# Side-chain substitutions in a minibinder for a GNAT acetyltransferase

The target is a GNAT-family acetyltransferase from Desulfobacterales. Its binding site spans helices, strands and loops, and combines aromatic side chains with acidic and basic patches. The minibinder has 75 residues and meets this surface with two helices.

Target sequence: MIRNACGSDCINLAALSLDVWLQTYSVDGICKESSTFALSTFTEEYFKQRLRDSKYRCLVFEDGMYIRGFTLINLESRFQSDVNGFEIEKLYVHSPFQGRGIGRKLLAEIKEQFGDRFWLYTWVRNKSVGFYEKCGFKNIGSYSFMFGADPIENHVFGYGGSS

Starting binder sequence: HRLTKEEVEARKAEVRAKYEAKRLAVLAEFQEFVANSPDKSSSAYYDEIDRLAKKMSFIMQMENEELRKVDEMAE

All structures and effects described here come from computation, and none has been measured in the laboratory. Each mutant is compared with the parent sequence, meaning the best design up to that point, and only advantageous substitutions are carried forward.

## Contacts near target F147 and D53

The first mutant, V26A, shortens a valine in binder helix 1 that rests against target F147. It is predicted to be advantageous and becomes the parent sequence. Alanine makes no stable target contact, and binder F30 and F58 lose their contacts with target T41 and W123, respectively. These losses do not explain the gain, although alanine's preference for helices may contribute.

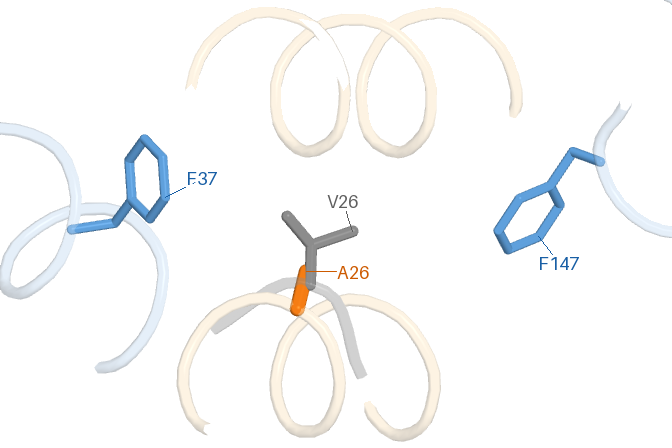
V26A near target F37 and F147, with the old side chain in gray, the new one in orange and target residues in blue. The close-ups each come from a single predicted structure, whose polar contacts are dashed; a bond that most other predictions lack is treated as absent in the text.

In helix 2, S43Y replaces a serine that hydrogen-bonds to target D53 and K55. The substitution is predicted to be severely damaging. Tyrosine lies against target R52 and D53 and bonds to the R52 backbone, but both original hydrogen bonds disappear. The large ring probably cannot reproduce the close polar fit of serine.

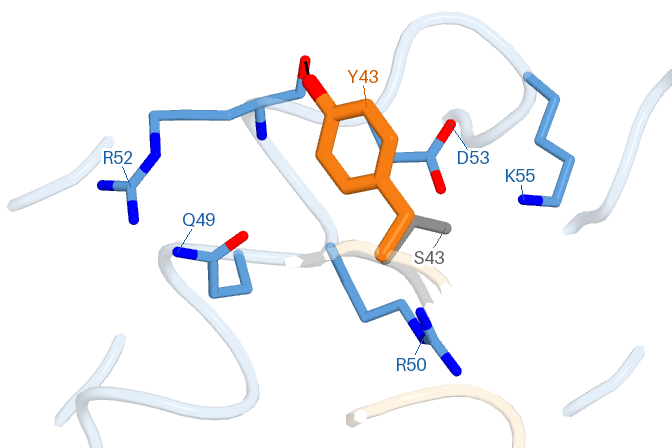
S43Y with target Q49, R50, R52, D53 and K55.

## The regions around target D28, E33, R125 and F147

Binder L67, late in helix 2, lies against target D28. The L67N mutant is predicted to be tolerated. Asparagine hydrogen-bonds to D28, while binder R16 loses its salt bridge to that residue and binder R23 loses contact with target C31. The new bond may simply offset these losses.

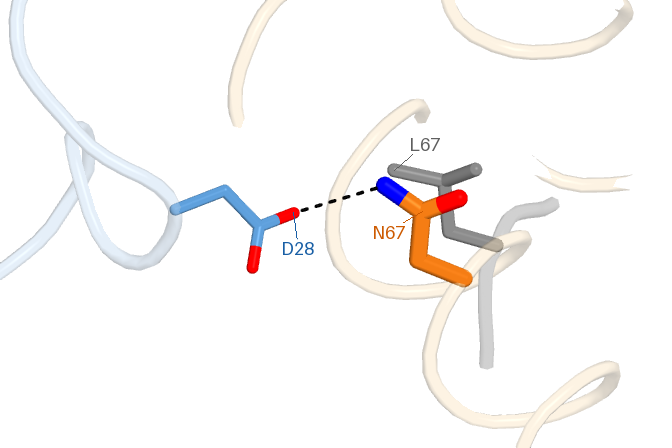
L67N beside target D28.

R23L removes a helix 1 arginine that touches target C31 and E33 and forms a salt bridge with the latter. The predicted effect is damaging. Leucine makes no lasting contact with the target, which suggests that this position benefits from arginine's reach and positive charge.

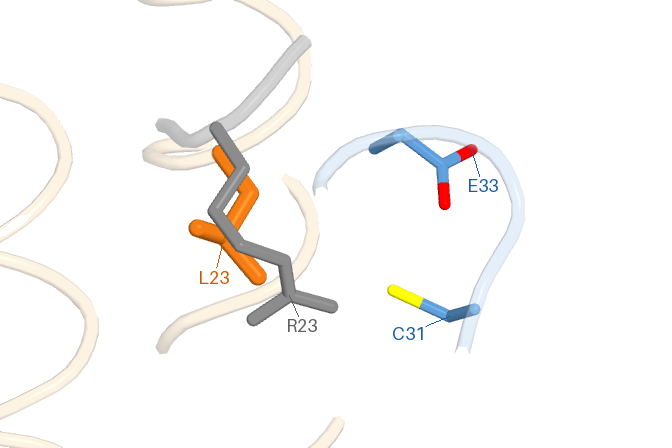
R23L with target C31 and E33.

I59T places a smaller, more polar residue in helix 2, where isoleucine contacts target F147. This change is predicted to be tolerated. Threonine still touches the ring, so the full hydrophobic bulk of isoleucine appears unnecessary.

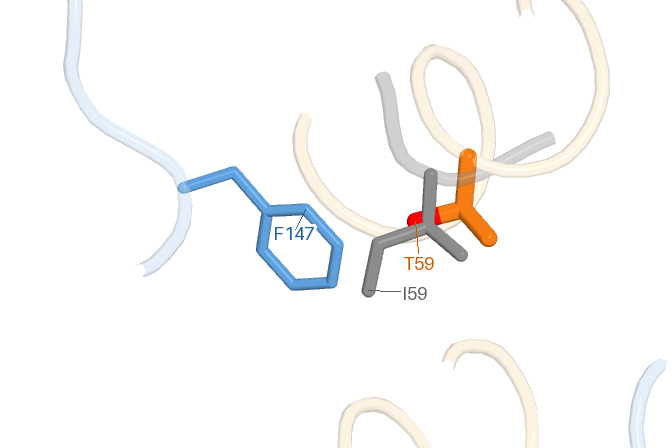
I59T next to target F147.

Binder R16, in helix 1, forms a salt bridge with target D28. Replacing it in R16I is predicted to be damaging. Isoleucine has no stable target contact, and binder E65 loses a salt bridge with target R125, although binder F58 regains contact with target W123. Removing a positive charge beside the acidic loop is a plausible cause.

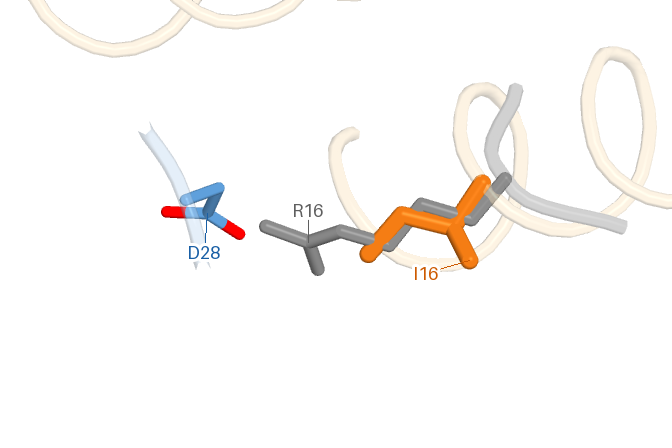
R16I near target D28.

E63Q neutralizes a helix 2 glutamate that sits close to the like charge of target D28. It is predicted to be advantageous, and the parent sequence now carries V26A+E63Q. Glutamine hydrogen-bonds to D28, while binder I59 loses contact with target F147. The amide probably helps by turning a repulsion into an attraction with little change in size.

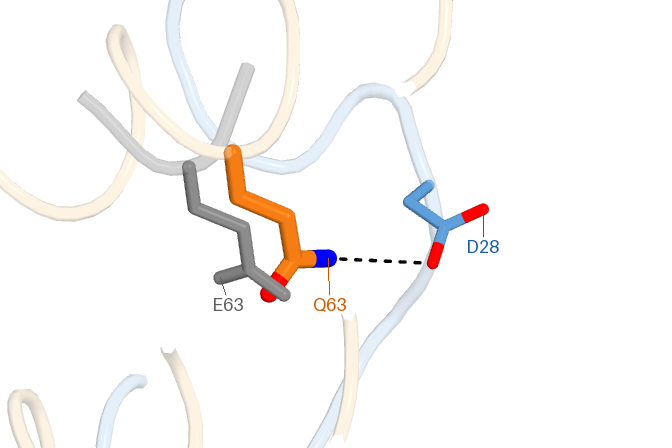
E63Q beside target D28.

Toward the end of helix 2, K69R exchanges a lysine lying near the positive charge of target R125. The mutant is predicted to be tolerated, with no appreciable change. Arginine holds no steady contact with the target, so this position seems peripheral.

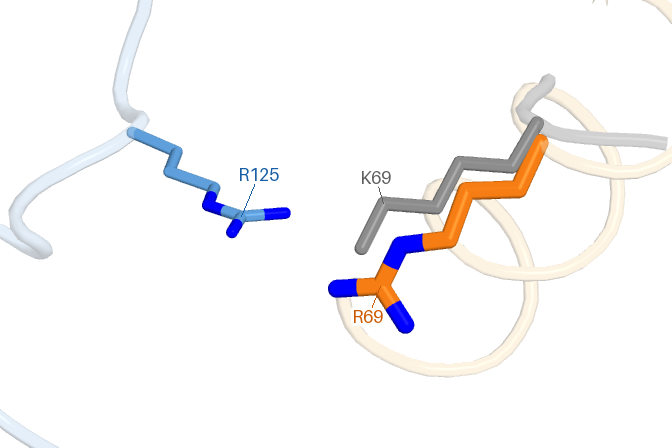
K69R near target R125.

R16E reverses the charge of the binder arginine paired with target D28. The reversal is predicted to be damaging. Glutamate makes no stable target contact; binder Q63 and L67 also disengage from D28, and binder E65 no longer rests on target R125. Together with R16I, this points to a preference for positive charge here, though L67N shows that the salt bridge itself can be lost without a net penalty.

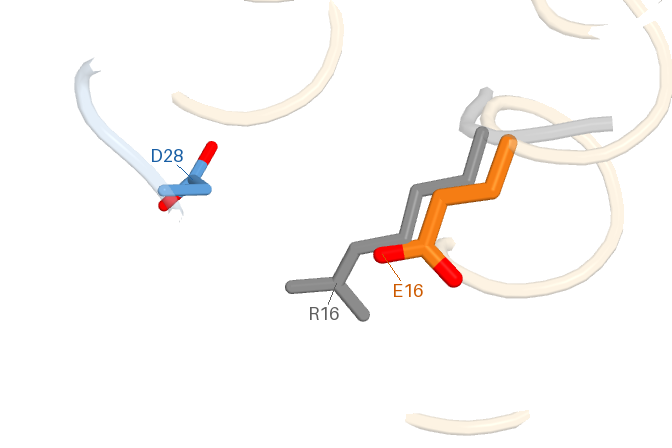
R16E near target D28.

## The helical surface at target W21, E33 and F37

In the middle of helix 2, M56L replaces a methionine that packs against target W21 and F37. This substitution is predicted to be damaging. Leucine touches both rings, and binder K22 and F58 gain contacts elsewhere, but the hydrogen bond from binder Q63 to target D28 is lost. The branched side chain may fit less well than flexible methionine and shift the helix, although the local contacts do not establish this.

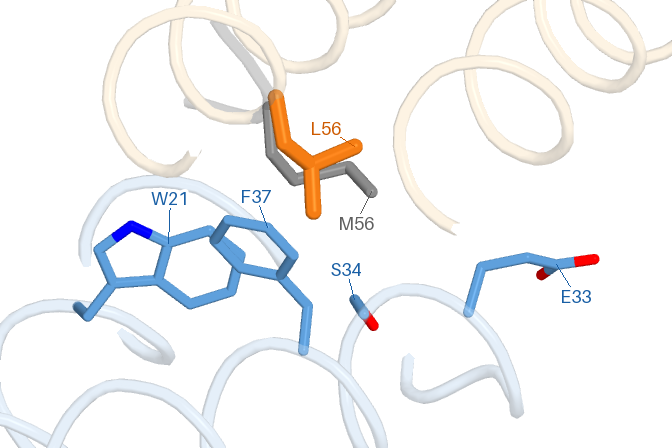
M56L among target W21, E33, S34 and F37.

Binder L27, in helix 1, lies across target E33, T36 and F37. L27Q is predicted to be tolerated. Glutamine retains the contacts with T36 and F37 but not E33, suggesting that a polar side chain can cover enough of this surface.

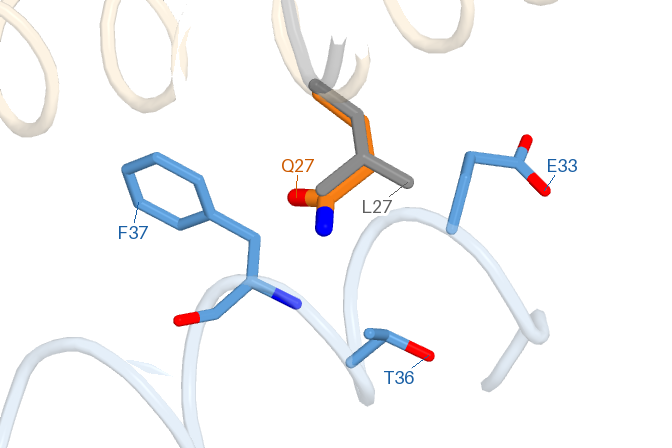
L27Q with target E33, T36 and F37.

R23E puts an acid in place of the binder arginine that contacts target C31 and pairs with E33. The mutant is predicted to be damaging. Glutamate brings a like charge close to E33, and binder Q63 loses its bond to target D28, while helix 2 both gains and loses contacts with the target's strands. Repulsion probably contributes, but neutral leucine also fares worse, so the absence of arginine may be the common cause.

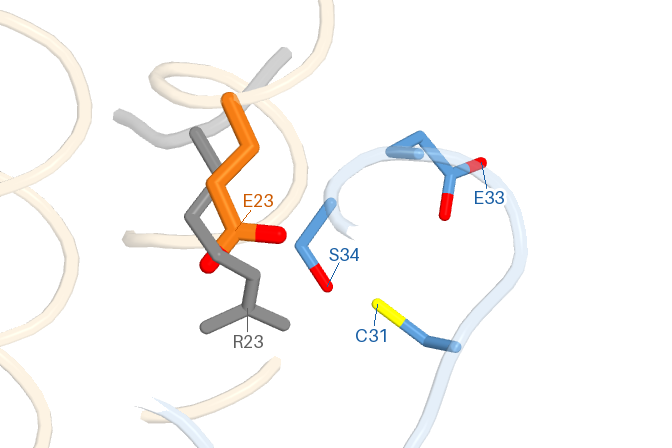
R23E with target C31, E33 and S34.

At the neighboring position, L24R introduces a positive charge where binder leucine rests on target E33. It is predicted to be tolerated. The new arginine touches E33 without forming a salt bridge, and binder R23 loses its own. The added charge thus appears to bring no net benefit.

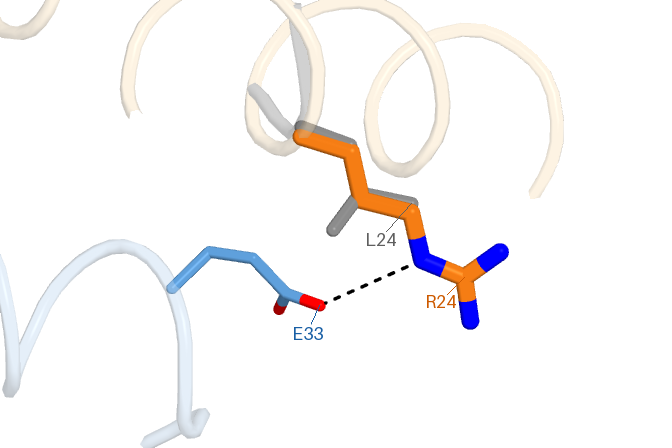
L24R beside target E33.

L24I exchanges the same leucine, in contact with target E33, for its isomer. This too is predicted to be tolerated. Isoleucine keeps the contact, binder F58 reaches target D150, and the salt bridge from binder R23 again disappears. Position 24 seems permissive, and the value of R23 probably extends beyond that single bridge.

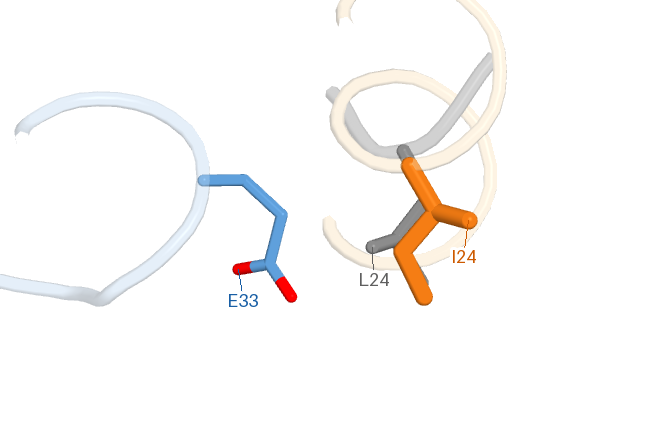
L24I beside target E33.

## The polar patch at target S40 and T41

F30K replaces a helix 1 phenylalanine that lies against target F37 and S40. The substitution is predicted to be advantageous and joins the parent sequence, giving V26A+E63Q+F30K. Lysine contacts target F37 and T41 and hydrogen-bonds to S40, the S40 backbone and T41. Its hydrocarbon stem probably preserves useful packing, while its amino group engages oxygens that phenylalanine cannot hydrogen-bond to.

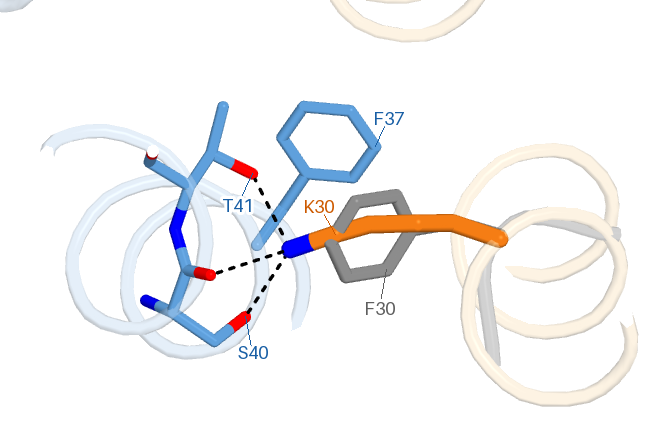
F30K with target F37, S40 and T41.

I49V shortens a helix 2 isoleucine that only grazes target T41. The change is predicted to be tolerated. Valine makes similarly marginal contact, consistent with a minor role at the interface.

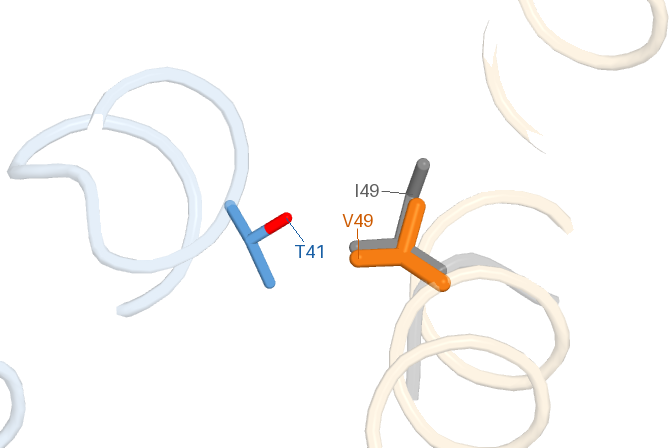
I49V near target T41.

## The resulting interface

The best design is V26A+E63Q+F30K. It is predicted to be far better than the starting binder, and its interface is modelled with confidence.

Final binder sequence: HRLTKEEVEARKAEVRAKYEAKRLAALAEKQEFVANSPDKSSSAYYDEIDRLAKKMSFIMQMQNEELRKVDEMAE

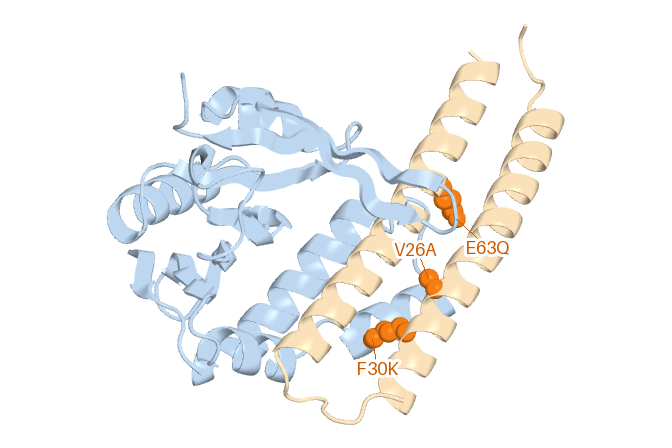
The final complex, with the target in pale blue, the binder in pale orange and side chains that differ from the start as orange spheres.

Helix 2 carries much of the modelled interface. Binder A53, M56, S57, F58, M60 and Q61 cover an aromatic surface that includes target W21, Y25, F37, W123 and F145, while binder D47 and D50 pair with target R50. Of these binder positions only 56 is varied, and there the predictions favor methionine over leucine.

Around this core, the predictions favor matching the target's polar groups. Its acidic D28 and E33 are best met by binder arginines at 16 and 23 and a neutral amide at 63. Target S40 and T41 suit a long hydrogen-bond donor, lysine, at binder position 30, and target D53 and K55 suit a small serine at 43. Alanine is preferred to valine at binder position 26, while positions 24, 27, 49, 59, 67 and 69 accept the alternatives tried. The predictions argue against acids at binder positions 16, 23 and 63, aliphatic replacements for R16 or R23, and a bulky ring at 43.